# A nanobody against a Lactococcus Spx/MgsR protein

The target was a Lactococcus regulatory protein of the Spx/MgsR family, whose members bind RNA polymerase.

Target sequence: MIRVFKNRSYNFAIERIKKLFDDYHVSYEILTPTRLKREYILHILKISDNGFEQIMVSKMKGKKLYDQVFGDEDIEKFTVNEMIDILLINPRLIKTPIIFNDTQLLVGYDPDGIRLFLPRIRQRHFKVQQEGRAK

Starting nanobody: QVQLVESGGGLVQAGGSLRLSCAASGILALIYAMGWYRQAPGKERELVAGIGRVDGDTYYADSVKGRFTISRDNAKNTVYLQMNSLKPEDTAVYYCAAGRYSPEDPDYWGQGTQVTVSS

Predicted starting complex, target first:
Amino acid sequence: MIRVFKNRSYNFAIERIKKLFDDYHVSYEILTPTRLKREYILHILKISDNGFEQIMVSKMKGKKLYDQVFGDEDIEKFTVNEMIDILLINPRLIKTPIIFNDTQLLVGYDPDGIRLFLPRIRQRHFKVQQEGRAK
Amino acid sequence: QVQLVESGGGLVQAGGSLRLSCAASGILALIYAMGWYRQAPGKERELVAGIGRVDGDTYYADSVKGRFTISRDNAKNTVYLQMNSLKPEDTAVYYCAAGRYSPEDPDYWGQGTQVTVSS
């Protein structure tokens, strides 16, 4: 099951992702903050390359929200479980969109990366292109 | 751990005003909402007002709506309850409370402060 996490009611990137999946007849579920669960965050972290740093808004862009949530607390001192609780309480700390299934994760809108979630025929095209790009 | 310390209770005449303060300390990143409960003798503790720690959304019980105002000072990690037009039925011990998920199921409580409204 492909899931797409969003924080806002309307998002340009979300609408383009929905259109792409609809055009290719791909099944997906939209996750809003109220439908976000601990097991989803655990799974996203498991399949991520960089853990919380990959899925959280940057301190530079989110400074006001970071100050409101953490104040002067050192973020590094929180356990994994505490950080998950903080994200569930404050979902605006999570980047959007996040697209994921059982094995694949994409954080942010990336038109080339989203093709990993398409049917195998389209993935074959993307796979060849990916081997030519070091990232 | 979160610690909550109330102040500002006391004796006041009906129709008067009183301002309660609750200073929070400890690990506040885990707190979703703070609020005030009250308990009159022989009655169950009831939620009076709540406020979101980050978003600032407020809630009021019907019995105090229009008379009480909850507010916050994030710099001081302090929540205030301004109580106007006080009535004898507002007499109770007022407890500051904080919860991780809901103002209706607090995880942390203050020791309480007595508010007495005389006729």

The site spanned helices and loops, mixing hydrophobic residues, including Val69, Phe70, Phe78, Ile86 and Ile89, with charged ones such as Glu73, Glu82, Asp85 and Arg92. Numbering is sequential along each chain and follows no antibody scheme. Every structure was a computed model, and each gain, loss or retention of binding was likewise calculated rather than measured.

Of the nanobody's three binding loops, CDR1 initially supplied most of the packing: Ile27 against target Phe78, Ala29 against Val69, Phe70, Phe78 and Ile86, Leu30 against Glu82 and Ile86, and Tyr32 against Ile89. In CDR2, Arg53 hydrogen-bonded to the backbone of target Gln68 and Val69, and Val54 rested on Val69. In CDR3, Arg100 formed a salt bridge with target Asp85. All mutations were in the nanobody.

## p.Ile27Ser and p.Tyr101Phe

This variant was predicted to bind better than the start and became the running best. Position 27 exchanged packing on target Phe78 for a hydrogen bond to Glu73, which also bonded to the backbone of nanobody Ala29. In CDR3, Tyr101 had grazed target Asp85, whereas Phe101 packed on Ile89. Both changes made chemical sense, a hydroxyl meeting a carboxylate and a nonpolar ring meeting an aliphatic side chain, but their contributions were not separated.

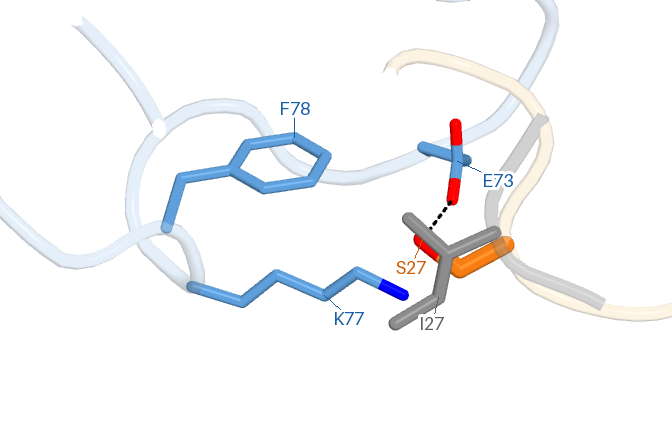
The p.Ile27Ser mutation beside target Glu73, Lys77 and Phe78, with the old side chain gray, the new one orange and target residues blue. Throughout, dashed lines are the polar contacts of just the one model drawn; only those that persist from model to model count as bonds in the text.

## p.Tyr32Trp

The variant was predicted to bind far worse and was dropped. Tyr32 had lain against target Ile89, but with tryptophan the nanobody could not be placed reliably. The larger ring may have lacked room.

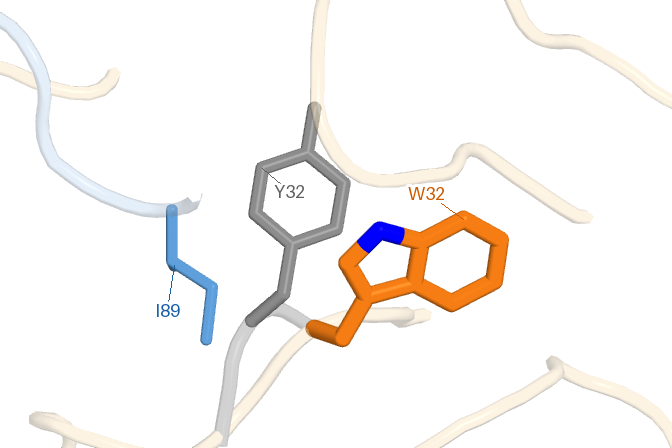
The p.Tyr32Trp mutation beside target Ile89.

## p.Gly52Ala

This CDR2 mutation was predicted to improve binding and was kept. Neither residue touched the target steadily, although nanobody Phe101 shifted its packing from target Ile89 to Asp85. Alanine restricts the backbone more than glycine and may have steadied the loop; the contacts alone did not explain the gain.

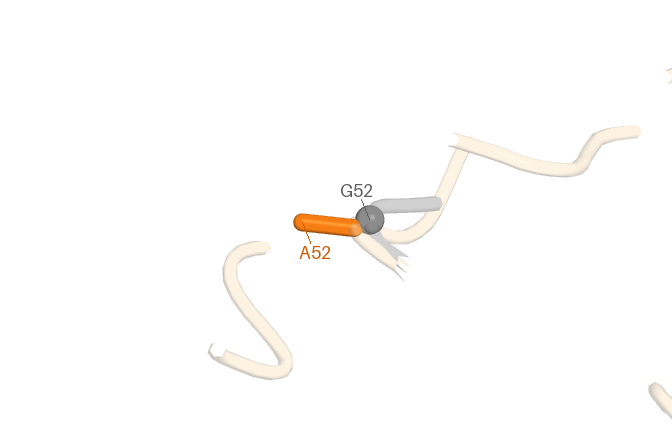
The p.Gly52Ala mutation, with no target residue close enough to draw.

## p.Ser27Phe and p.Arg53Phe

Predicted binding was far worse, and the running best stood. Ser27 had hydrogen-bonded to target Glu73, and Arg53 to the backbone of Gln68 and Val69. Phenylalanine side chains can replace neither interaction, a plausible reason why no dependable complex emerged, though either mutation might have sufficed.

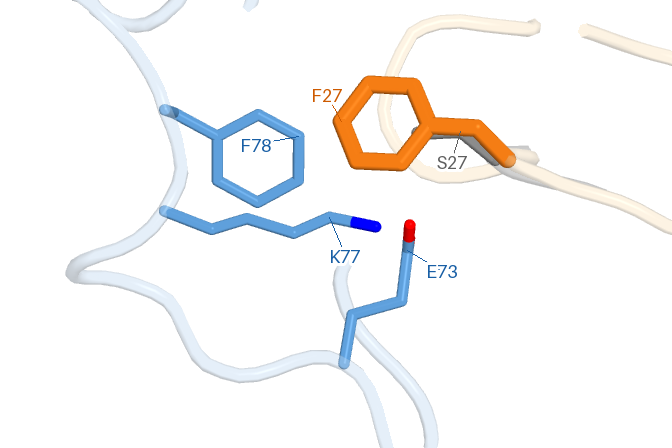
The p.Ser27Phe mutation laid onto the earlier pose, near target Glu73, Lys77 and Phe78.

## p.Leu28Val and p.Asp55Glu

This variant was predicted to bind better, and both mutations were carried forward. In CDR1, Leu28 had only brushed target Glu73, whereas Val28 made a backbone hydrogen bond to it. Nanobody Ser27 lost its own bond to that glutamate. In CDR2, the longer Glu55 preserved the salt bridge from Asp55 to target Arg92. Nanobody Ala29 and Phe101 regained packing on target Val69 and Ile89, respectively, suggesting a small adjustment across the interface.

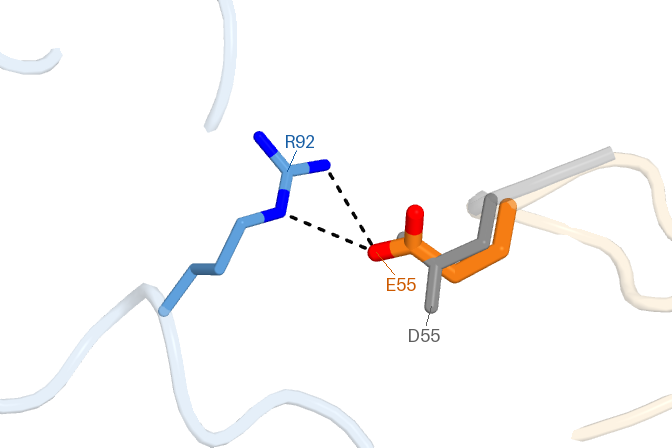
The p.Asp55Glu mutation beside target Arg92.

## p.Arg100Gln and p.Phe101Tyr

The pair was predicted to bind far worse and was discarded. Arg100 had paired with target Asp85 while Phe101 packed on Asp85 and Ile89; the variant had no trustworthy placement. Removing the positive charge, adding a hydroxyl to the packed ring, or both could have been responsible.

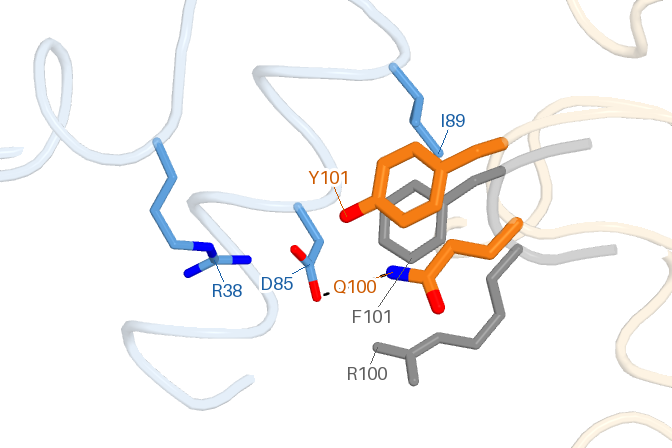
The p.Arg100Gln and p.Phe101Tyr mutations with target Arg38, Asp85 and Ile89.

## p.Ala29Ile and p.Phe101Trp

These enlargements made predicted binding far worse, and neither was retained. Ala29 had nestled among target Val69, Phe70, Phe78 and Ile86, its backbone bonded to Glu73, while Phe101 lay on Asp85 and Ile89. The new arrangement was too uncertain to interpret. A hollow suited to a methyl group might exclude isoleucine, but the bulk of tryptophan could also have mattered.

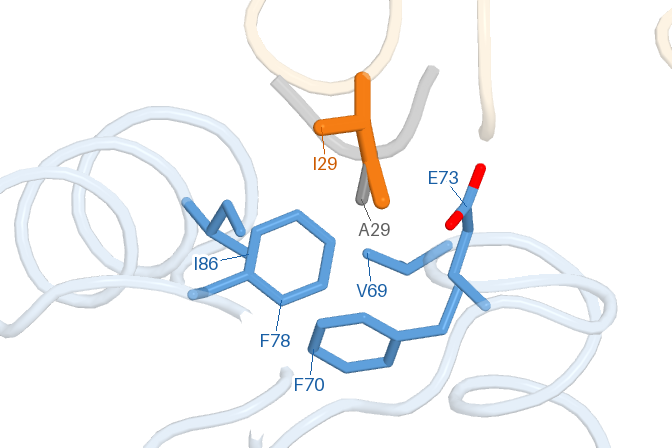
The p.Ala29Ile mutation among target Val69, Phe70, Glu73, Phe78 and Ile86.

## p.Gly26Tyr and p.Phe101Met

This variant was predicted to bind worse and was set aside. In CDR1, Tyr26 merely skimmed target Glu73 and Lys77, as glycine had. Met101 kept the packing on target Ile89 but lost that on Asp85. A flexible chain may have covered this surface less well than a ring, although losing the glycine could also have cost something.

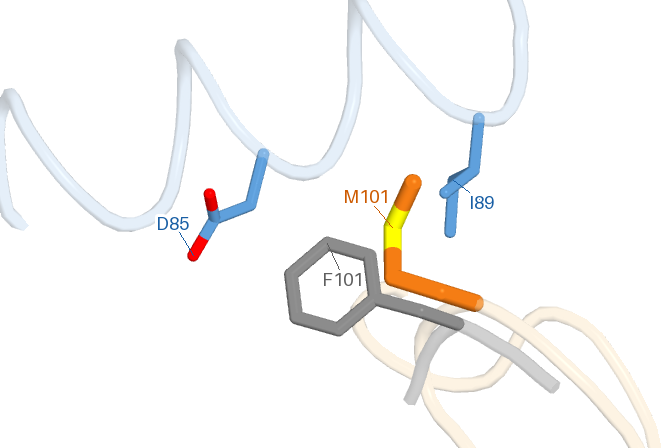
The p.Phe101Met mutation beside target Asp85 and Ile89.

## p.Gly26His and p.Arg100Asn

Binding was predicted to be far worse, leaving the running best unchanged. Gly26 had scarcely met target Glu73 and Lys77, whereas Arg100 had made a salt bridge to Asp85 that short, neutral asparagine could not reproduce. That loss was a possible cause, but no reliable complex was obtained and the histidine's role remained unknown.

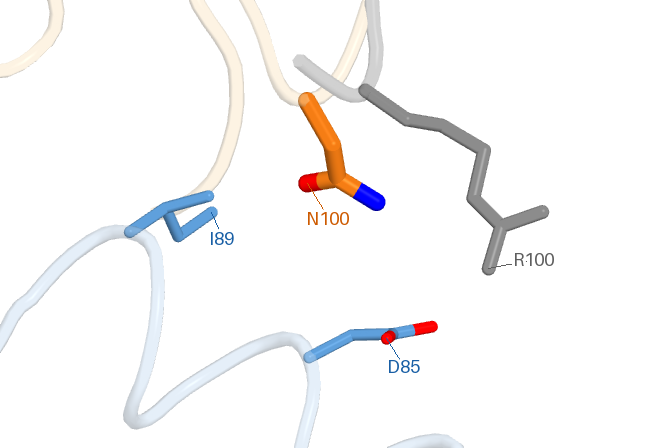
The p.Arg100Asn mutation laid onto the earlier pose, near target Asp85 and Ile89.

## p.Gly99Ala and p.Pro103Ile

This CDR3 variant was predicted to bind better and became the running best. Neither position held a steady target contact before or after, so direct interactions did not account for the result. Replacing glycine and proline alters backbone preferences and may have reshaped the loop. In this design, nanobody Arg100 only grazed target Asp85 and Ile89.

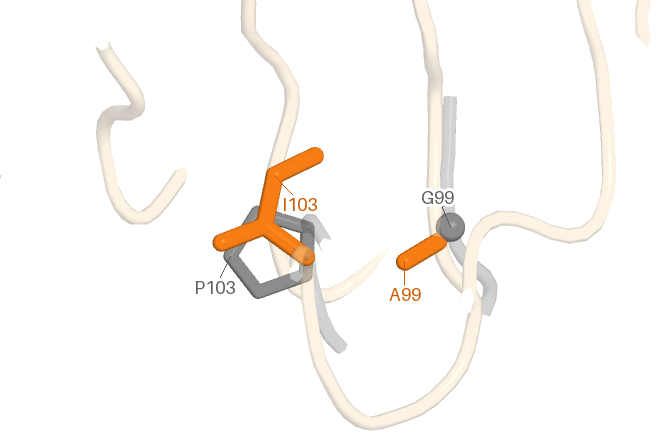
The p.Gly99Ala and p.Pro103Ile mutations, with no target residue close enough to draw.

## p.Arg100Lys and p.Asp105Pro

The variant was predicted to bind worse and was not kept. Lys100 retained a light touch on target Ile89 but lost arginine's marginal contact with Asp85. Position 105, also in CDR3, had no steady target contact in either form. Proline may have constrained the loop unfavorably, though it was not tested alone.

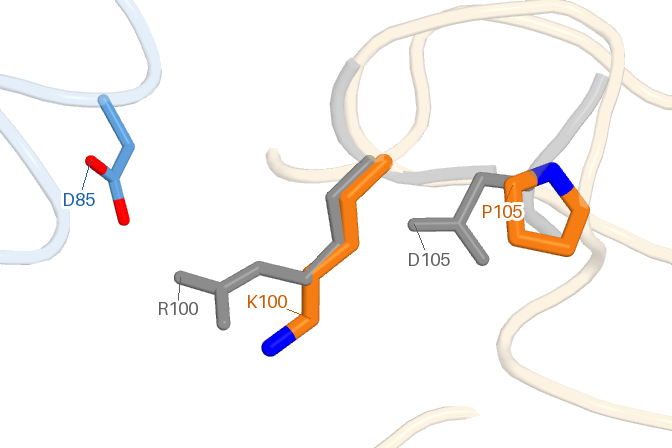
The p.Arg100Lys and p.Asp105Pro mutations with target Asp85.

## p.Ser27Tyr and p.Ile31Tyr

With these CDR1 tyrosines, the nanobody was predicted to bind far worse, and both were rejected. Ser27 had lightly touched target Glu73, Lys77 and Phe78, and Ile31 had brushed Ile89. The variant could not be positioned with confidence, perhaps because one or both rings crowded the loop against the target.

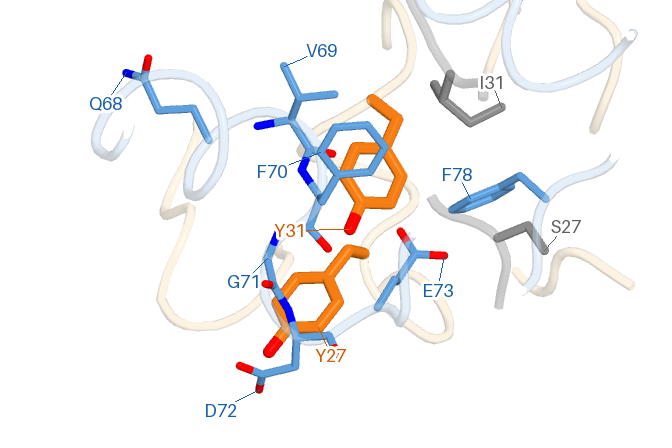
The p.Ser27Tyr and p.Ile31Tyr mutations laid onto the earlier pose, with target Gln68 through Glu73 and Phe78.

## p.Ser27Thr and p.Arg100Lys

Predicted binding was about the same, so the running best stayed. Of the earlier light contacts, Thr27 kept only target Glu73 and Lys100 only Ile89; nanobody Leu30 also stopped packing on target Phe78. The tolerance of lysine here pointed toward Pro105 as the liability in the earlier lysine variant, unless threonine was compensating.

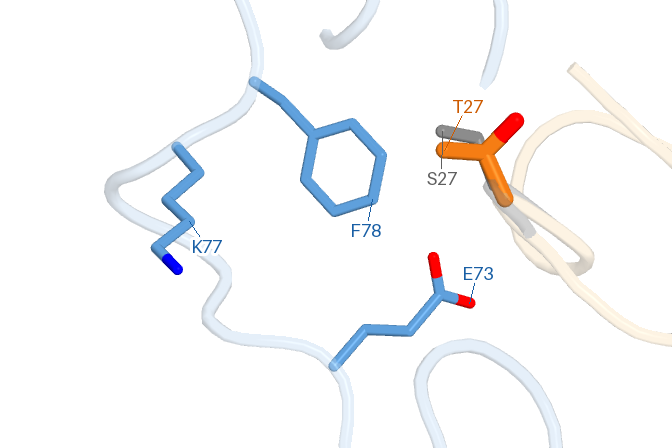
The p.Ser27Thr mutation near target Glu73, Lys77 and Phe78.

## p.Ser27Ile and p.Asp57Thr

This variant was predicted to bind far worse and was dropped. In place of serine's light contacts, Ile27 packed on target Phe78 again. However, nanobody Val28 and Ala29 lost their backbone bonds to target Glu73, and Leu30 lost its packing on Phe78. Isoleucine seemed to gain contact at its neighbors' expense. Position 57, in CDR2, made no steady contact either way, but an indirect effect remained possible.

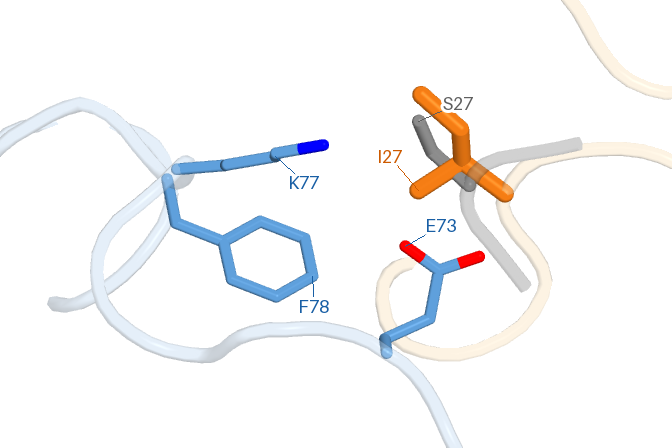
The p.Ser27Ile mutation near target Glu73, Lys77 and Phe78.

## p.Tyr32Gly

The variant was predicted to bind about equally well and did not replace the running best. Packing from position 32 on target Ile89 dwindled to a faint touch, and nanobody Leu30 stopped packing on Phe78. Meanwhile, nanobody Phe101 gained packing on target Leu88, which may have compensated. Position 32 thus tolerated losing its ring far better than enlarging it.

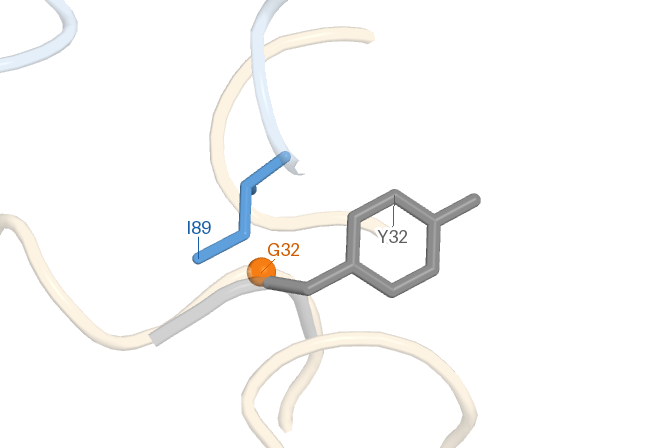
The p.Tyr32Gly mutation beside target Ile89.

## p.Arg100His and p.Phe101Ala

Predicted binding became far worse, and the pair was discarded. His100 brushed target Ile89 but no longer Asp85, while Ala101 lost phenylalanine's packing on both. Nanobody Leu30 also lost its packing on target Phe78. Removal of the phenyl ring was the most evident explanation, although histidine may have contributed.

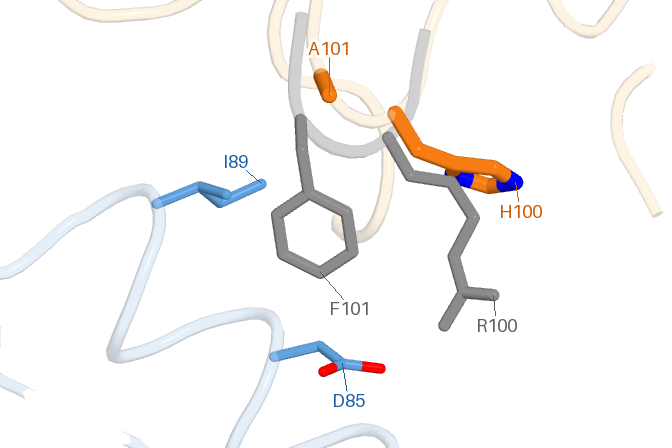
The p.Arg100His and p.Phe101Ala mutations beside target Asp85 and Ile89.

## The resulting nanobody

The overall best design carried p.Ile27Ser, p.Leu28Val, p.Gly52Ala, p.Asp55Glu, p.Gly99Ala, p.Tyr101Phe and p.Pro103Ile. It was predicted to bind far better than the start, with a confidently modelled interface.

Final sequence: QVQLVESGGGLVQAGGSLRLSCAASGSVALIYAMGWYRQAPGKERELVAGIARVEGDTYYADSVKGRFTISRDNAKNTVYLQMNSLKPEDTAVYYCAAARFSIEDPDYWGQGTQVTVSS

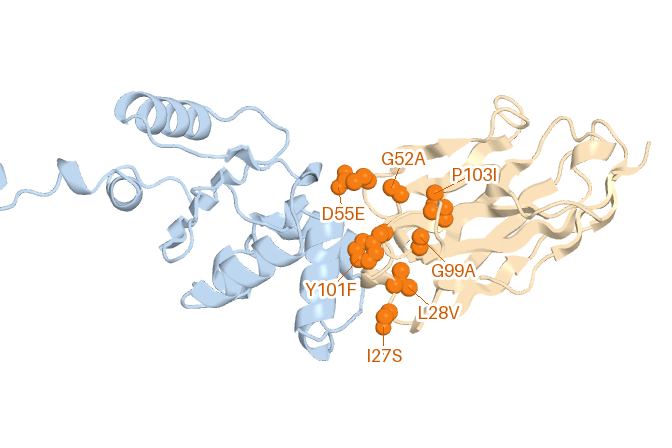
The final complex, with the target pale blue, the nanobody pale orange and side chains that differ from the start as orange spheres.

## What the target asked of a binder

The predictions favored a CDR1 fitted closely to the hydrophobic patch, with small Ala29 among target Val69, Phe70, Phe78 and Ile86, and Leu30 against Phe78, Glu82 and Ile86. The backbone at nanobody positions 28 and 29 bonded to target Glu73, and serine or threonine suited position 27 alongside. In CDR2, the favored design kept a hydrogen-bond donor, Arg53, at the backbone of target Gln68 and Val69, nonpolar Val54 against those residues, and an acid at 55 opposite target Arg92.

In CDR3, the predictions favored phenylalanine at 101 over target Asp85 and Ile89, with arginine or lysine at 100. Away from direct contact, they favored Ala52 and the combination of Ala99 with Ile103.

They argued against tryptophan at 32. Less certainly, because those mutations came in pairs, they also argued against bulky residues at 27, 29 and 31, replacing Gly26, Arg53 or Phe101, losing the positive charge at 100, and placing proline at 105.